The starting design is a 94-residue minibinder that rests mainly through its first two helices on an antibiotic biosynthesis monooxygenase from Oxalobacteraceae (the sequence may represent a single domain).

Target: MKDLIVVATITAKEGHEVLVREALEKVVPPSRAEAGCLRYDLHIDLGNHASFVMLEAWRDEAALAEHETTPHFLELVKTVGGKADIQVLKLNQVSLG

Starting design: DEEEEEEELSEEEEEELEEEFEELFAEMMEVYRKIVALSEGNEEPRREALEILRSVVRFYFETGDLRKQVRHLRRKLKELKRLYRRVKREREEQ

The two are predicted to dock like this:
């Protein structure tokens, strides 16, 4: 089974930069502790410190679905809801070889 | 027939909707926990509640429109509360 790759881009709206960053930082350790989580790394855009990227890898779609209903993920959505612009890409790595 | 285009929100309207989203989402999480607690050994109401929760999360990420996100959350919270009342009533009848 191919790993499921997720790239989430989160841009905090004006006035919410610290709140969004802290919520994203808080979600990382418990997400990494999930059995289906292979990668969960938070990055800040060097050109815009209000913009963040989460690079994730999950064993499969079921693992991602389980993540999306964990208490720590739900707390993130509650905290940042409406305070950030979010784009999520779900990807399969292209096999070259 | 035709969907209305998103109207731009004033700062006050956006702030009010952000607060409502947080309050409703917190209430949804609490109602969900109550359903799970009352449904000991009964997977059907737990599955129903989980699907409602997933619908909210999916819609939030698929829709960037805060007004629509809050409206969807209001509707799903009502569904979840109906489920909670059904589960509570069924437990009390045992």
């Amino acid at each position: 089974m191919k790993d499921l790759i997720v790239v989430a881009t989160i841009t905090a709206k004006e006035g919410h930069e610290v709140l969004v960053r802290e919520a994203l930082e808080k979600v990382v350790p418990p997400s990494r502790a999930e059995a289906g989580c292979l990668r969960y790394d938070l990055h800040i855009d060097l050109g815009n410190h209000a913009s963040f990227v989460m690079l994730e890898a999950w064993r499969d779609e079921a693992a991602l679905a389980e993540h999306e209903t964990t208490p720590h993920f739900l707390e993130l959505v509650k905290t940042v809801g409406g305070k950030a612009d979010i784009q999520v890409l779900k990807l399969n790595q292209v096999s070259l070889g | 027939d035709e969907e209305e285009e998103e109207e731009e929100l004033s700062e006050e309207e956006e702030e009010e909707l952000e607060e409502e989203f947080e309050e409703l989402f917190a209430e949804m999480m609490e109602v969900y926990r109550k359903i799970v607690a009352l449904s000991e050994g009964n997977e059907e109401p737990r599955r129903e509640a989980l699907e409602i929760l997933r619908s909210v999360v999916r819609f939030y990420f698929e829709t960037g429109d805060l007004r629509k996100q809050v409206r969807h959350l209001r509707r799903k919270l009502k569904e979840l509360k109906r489920l909670y009342r059904r589960v509570k009533r069924e437990r009390e009848e045992q």

The binder covers the target's helical stretch from Thr69 to Lys78, the loop from Gly81 to Lys83, and the strand residues Ile86 and Val88, with a salt bridge to Lys13 as well. Every structure and outcome here is computed, and none comes from a binding measurement. Each step makes one substitution in the current lead, the best design so far, and is judged against it.

Tyr60, on binder helix 2, lies against the target's Val77, Gly81 and Ile86. What does Tyr60Phe do?

Prediction: The substitution is favored by the calculation and is carried forward. Phenylalanine keeps the same partners. This patch is largely nonpolar, so the ring probably does the useful work, while the hydroxyl may have been costly to bury.

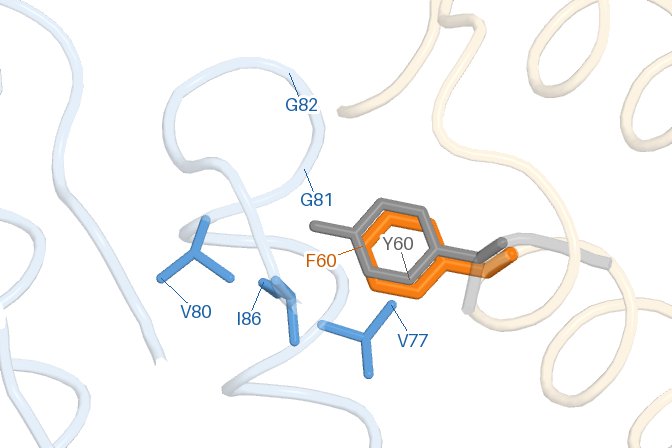
Tyr60Phe near Val77, Gly81 and Ile86, with the old side chain in gray, the new one in orange and target residues in blue. The close-ups each come from a single predicted structure, whose polar contacts are dashed; the text follows the consensus of the predictions, so the two can differ.

Next along helix 2, Phe61 touches the target's Phe73, Val77, Ile86 and Val88. How does Phe61Leu fare?

Prediction: Leucine is predicted to strengthen binding, and it joins the current lead. It sits against the target's Glu68 and Phe73, and the binder's Val57 now reaches Phe73 too. A smaller hydrophobic side chain may let this part of the helix settle more comfortably.

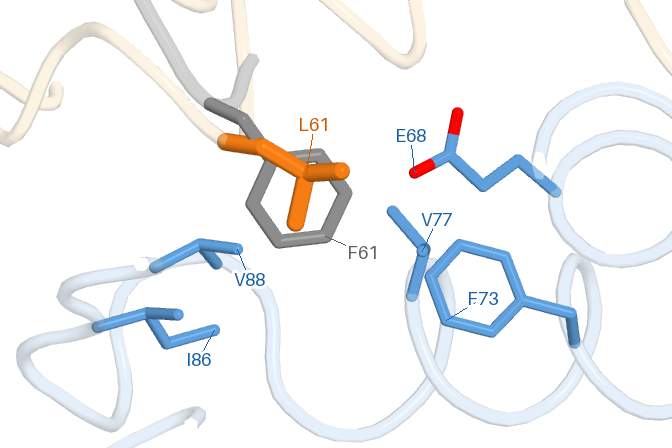
Phe61Leu with the target's Glu68, Phe73, Val77, Ile86 and Val88.

On binder helix 1, Phe21 covers the target's Val77 and Gly81. What follows from Phe21Trp?

Prediction: The complex is predicted to be greatly destabilized. Tryptophan keeps Gly81 but loses Val77. The binder's Glu22 and Met29 both lose the target's Lys78, although its Arg54 picks up Thr69. The larger ring probably fits poorly and pushes helix 1 off its seat.

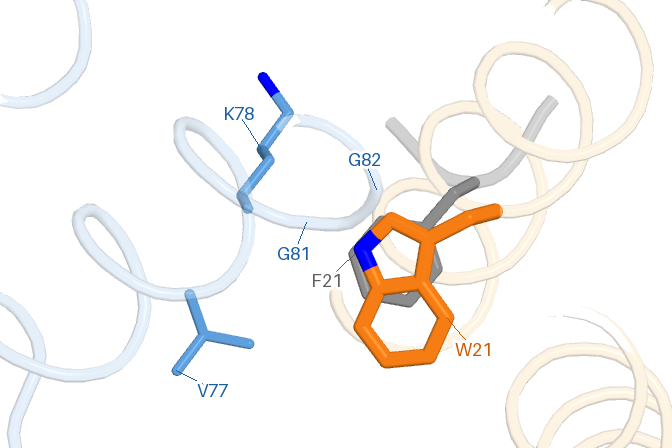
Phe21Trp beside the target's Val77, Lys78, Gly81 and Gly82.

Leu66, on binder helix 3, meets the target's loop at Gly82. What is the effect of Leu66Ile?

Prediction: The calculation disfavors it, so leucine stays. Isoleucine still touches Gly82, and the contacts do not explain the difference. Its branch next to the backbone may suit the binder's helix less well.

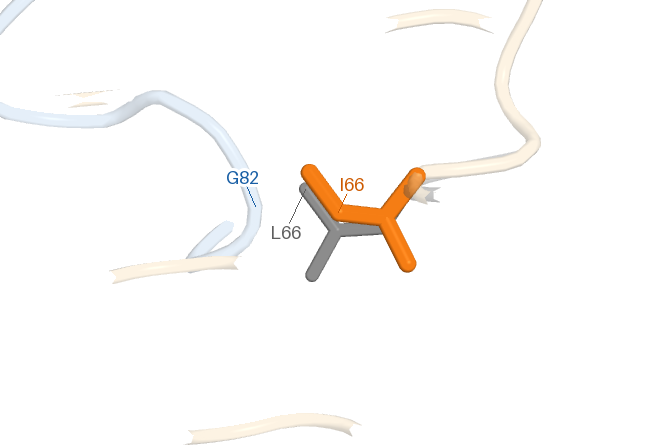
Leu66Ile next to the target's Gly82.

In the current lead, Glu22 on helix 1 rests against the target's Lys78. What happens with Glu22Arg?

Prediction: Binding is predicted to weaken. Arginine gives up the Lys78 contact and places its positive charge near the target's Lys83. Repulsion from this lysine-bearing surface is the likely cause.

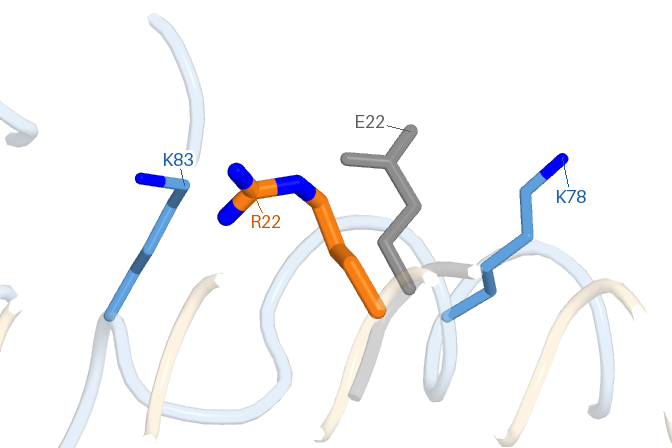
Glu22Arg with the target's Lys78 and Lys83.

Leu50, on binder helix 2, leans on the target's Thr69. How does the complex respond to Leu50Phe?

Prediction: This step is predicted to diminish binding. The ring touches Thr69, as leucine did, and finds no new partner. The contacts offer no clear cause, though a rigid ring may fit less easily against a small threonine.

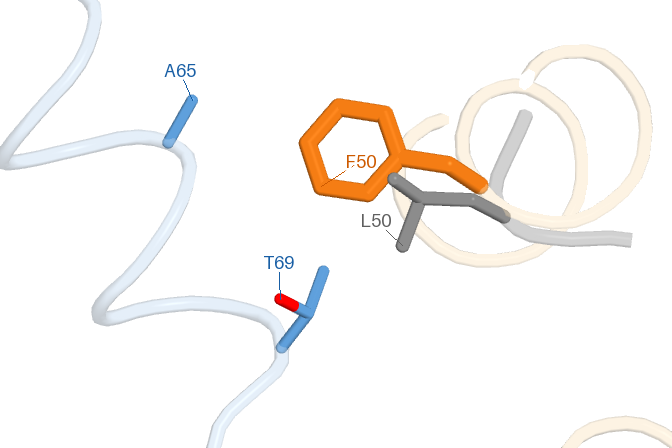
Leu50Phe near the target's Ala65 and Thr69.

Met29, on binder helix 1, lies across the target's Leu74 and Lys78. What comes of Met29His?

Prediction: Histidine is strongly disfavored by the calculation. It forms a hydrogen bond to the backbone of the target's Thr69 and touches Pro71 and Leu74, but no longer reaches Lys78. The new bond apparently cannot make up for losing a flexible, nonpolar chain that spans the target's helix.

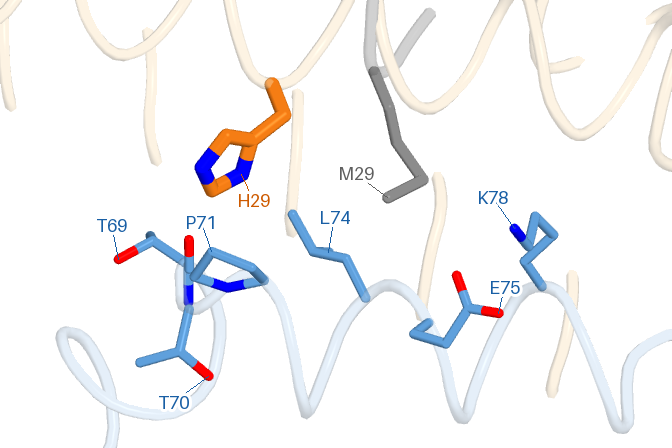
Met29His with the target's Thr69, Pro71, Leu74 and Lys78.

Val57, on binder helix 2, sits against the target's Phe73. What does Val57Gln do?

Prediction: A large loss of binding is predicted. The variant has no reliable modelled placement on the target, so its contacts cannot be read. A longer, polar side chain is probably hard to accommodate where compact valine met an aromatic ring.

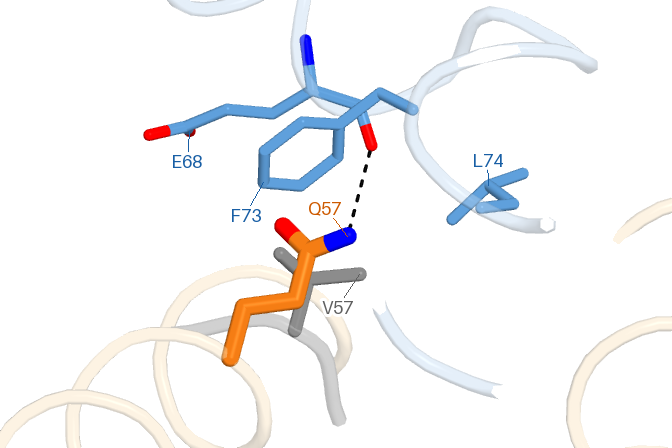
Val57Gln with the target's Glu68, Phe73 and Leu74.

Leu53, also on helix 2, contacts the target's Thr69 and Leu74. How does Leu53Trp turn out?

Prediction: Tryptophan is predicted to destabilize the complex severely. The binder shifts, with the new ring against the target's Glu68 and Thr69 and hydrogen-bonded to the Glu68 backbone. The binder's Tyr32 gains Thr69, its Leu50 gains Ala65, and its Arg54 forms a salt bridge with Glu68.

Meanwhile, binder residues Glu14, Glu18 and Phe21 lose the target's Lys13, Gly82 and Val77, respectively. The ring seems too bulky for the original arrangement, and making room for it costs helix 1 part of its hold.

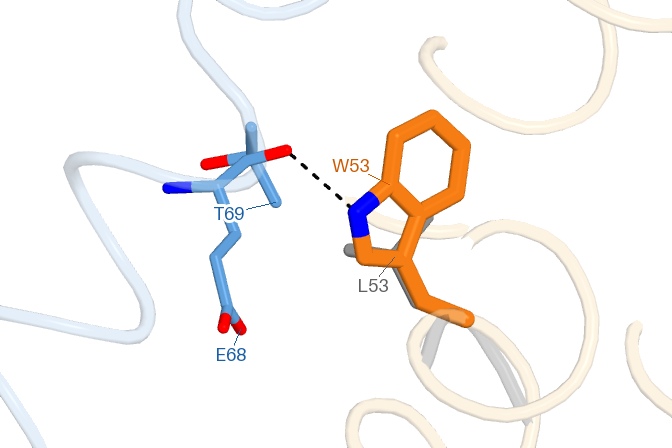
Leu53Trp near the target's Glu68 and Thr69, with the old binder laid onto the new pose.

Glu18, on binder helix 1, touches the target's loop at Gly82. What is the result of Glu18Asp?

Prediction: The calculation disfavors it by a wide margin, even though aspartate keeps Gly82 and adds a salt bridge to the target's Lys83. The contacts alone do not account for this. Aspartate is a poor helix former, and its shorter chain may press a charge against the loop with little nonpolar surface to offer.

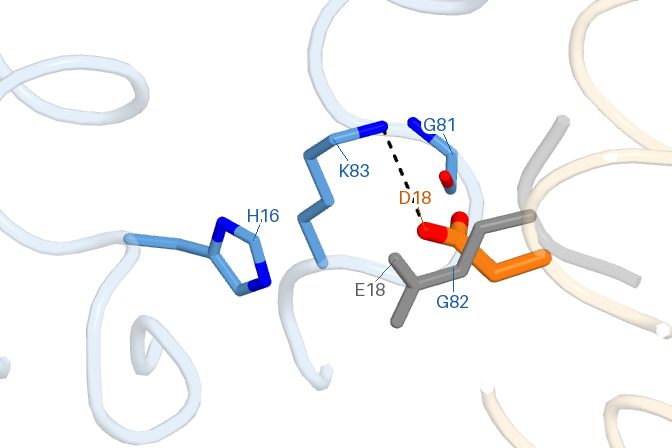
Glu18Asp with the target's His16, Gly81, Gly82 and Lys83.

Starting again from Glu18 and its contact with the target's Gly82, what does Glu18Ile do?

Prediction: Isoleucine is predicted to boost binding and becomes part of the current lead. It lies against both Gly82 and Lys83 of the target. Elsewhere, the binder's Arg54 gains Thr69 and its Glu22 leaves Lys78. Taken with the aspartate result, this suggests that the loop prefers nonpolar cover here, which suits an exposed glycine backbone and the hydrocarbon stem of a lysine.

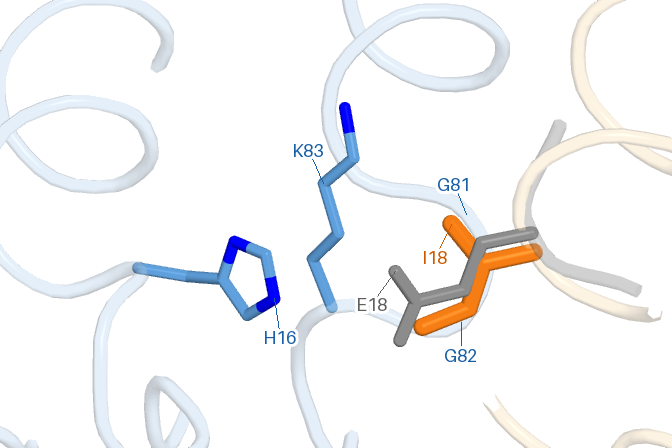
Glu18Ile with the target's His16, Gly81, Gly82 and Lys83.

Back on helix 2, Leu53 still touches the target's Thr69 and Leu74. What about Leu53Val?

Prediction: Computed binding is essentially unchanged, and the current lead keeps leucine. Valine retains Leu74 but falls short of Thr69. That contact appears dispensable, and the position seems to tolerate a smaller side chain far better than one as large as tryptophan.

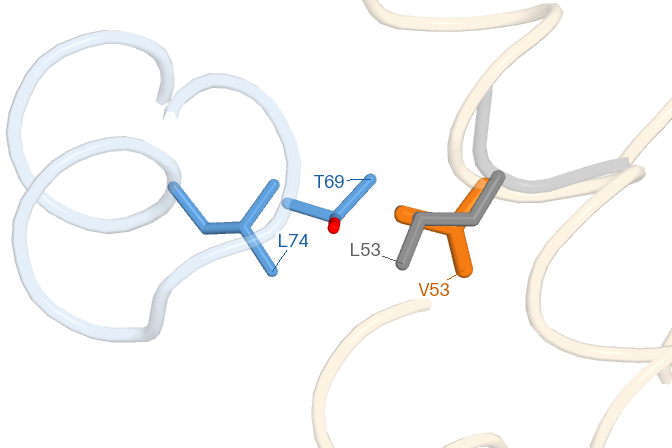
Leu53Val beside the target's Thr69 and Leu74.

Phe60, on binder helix 2, covers the target's Val77, Gly81 and Ile86. How does Phe60Arg fare?

Prediction: Binding is predicted to weaken sharply, and the calculation finds no dependable arrangement for the complex. Arginine would bring a charge onto a hydrophobic patch. That reading agrees with the earlier preference for phenylalanine over the more polar tyrosine.

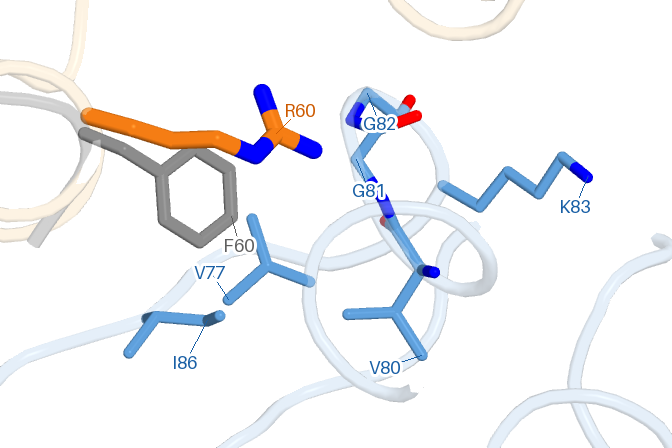
Phe60Arg near the target's Val77, Gly81 and Ile86, with the variant laid onto the earlier design's pose.

Glu22, on binder helix 1, now forms a salt bridge with the target's Lys83. What follows from Glu22Tyr?

Prediction: The calculation has no real preference, so glutamate remains. Tyrosine trades the salt bridge for packing against the target's Lys78, and the two seem worth about the same. A negative charge thus looks optional here, although the positive arginine was disfavored.

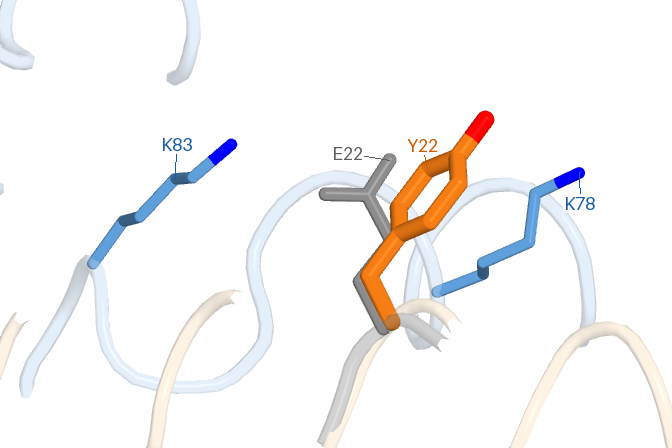
Glu22Tyr with the target's Lys78 and Lys83.

Arg54, on binder helix 2, rests on the target's Thr69. What is the effect of Arg54Gln?

Prediction: The predicted stability of the complex hardly moves, and arginine is kept. Glutamine only grazes the target's Ala65 and Thr69. Neither arginine's charge nor its reach appears to contribute much.

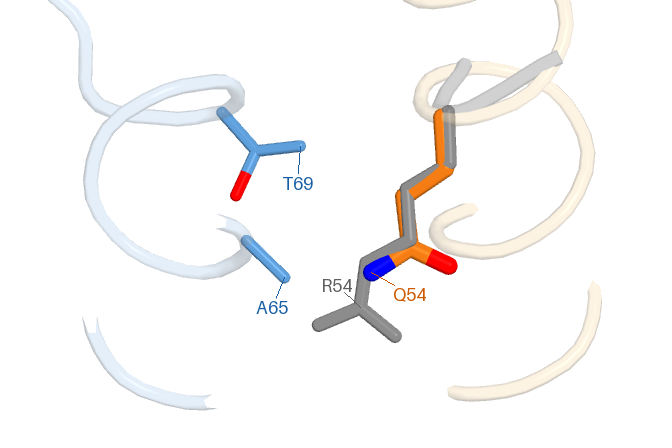
Arg54Gln near the target's Ala65 and Thr69.

Phe25, on binder helix 1, sits among the target's Leu74, Val77 and Lys78. What happens with Phe25Arg?

Prediction: The substitution is predicted to diminish binding greatly, leaving no trustworthy model of how the binder sits. It probably strips the hydrophobic cover from Leu74 and Val77 while bringing a positive charge close to Lys78.

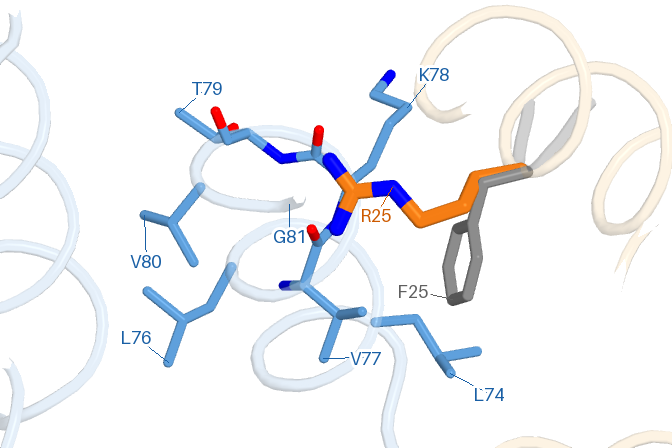
Phe25Arg near the target's Leu74, Val77 and Lys78, with the variant laid onto the earlier design's pose.

The best design overall carries Tyr60Phe, Phe61Leu and Glu18Ile. The calculation strongly favors it over the starting design and models its interface with confidence.

Final design: DEEEEEEELSEEEEEELIEEFEELFAEMMEVYRKIVALSEGNEEPRREALEILRSVVRFFLETGDLRKQVRHLRRKLKELKRLYRRVKREREEQ

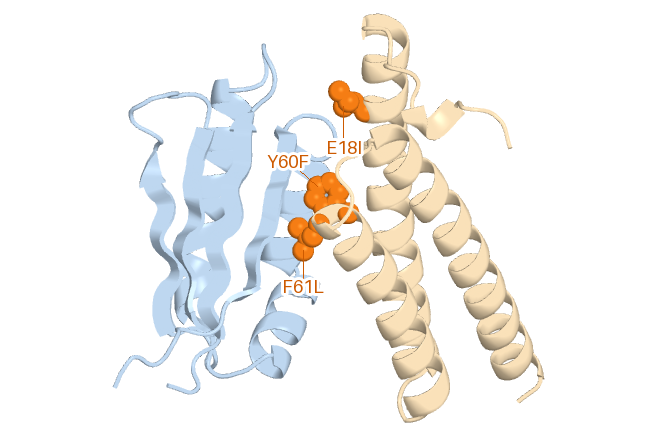
The whole final complex, with the target in pale blue, the binder in pale orange and the side chains that differ from the start as orange spheres.

For this target, the predictions favor well-fitted nonpolar side chains over the helix bearing Phe73, Leu74 and Val77 and the loop that follows it. On binder helix 1, that means isoleucine at 18 against Gly82 and Lys83, phenylalanines at 21 and 25 around Val77, and methionine at 29 across Leu74 and Lys78. On helix 2, it means compact valine at 57 against Phe73, phenylalanine at 60 over Val77, Gly81 and Ile86, and leucine at 61, which in the final model reaches Glu68, Phe73 and Val88. Leucine is also the preferred choice of those tried at binder positions 50 and 66.

The predictions allow more freedom at binder position 22 (glutamate or tyrosine), 53 (leucine or valine) and 54 (arginine or glutamine). They weigh against tryptophan at 21 or 53, aspartate at 18, a positive charge at 22 near the target's lysines, and polar or charged replacements at 25, 29, 57 and 60. In these models, a new hydrogen bond or salt bridge does not pay for disturbing the nonpolar fit.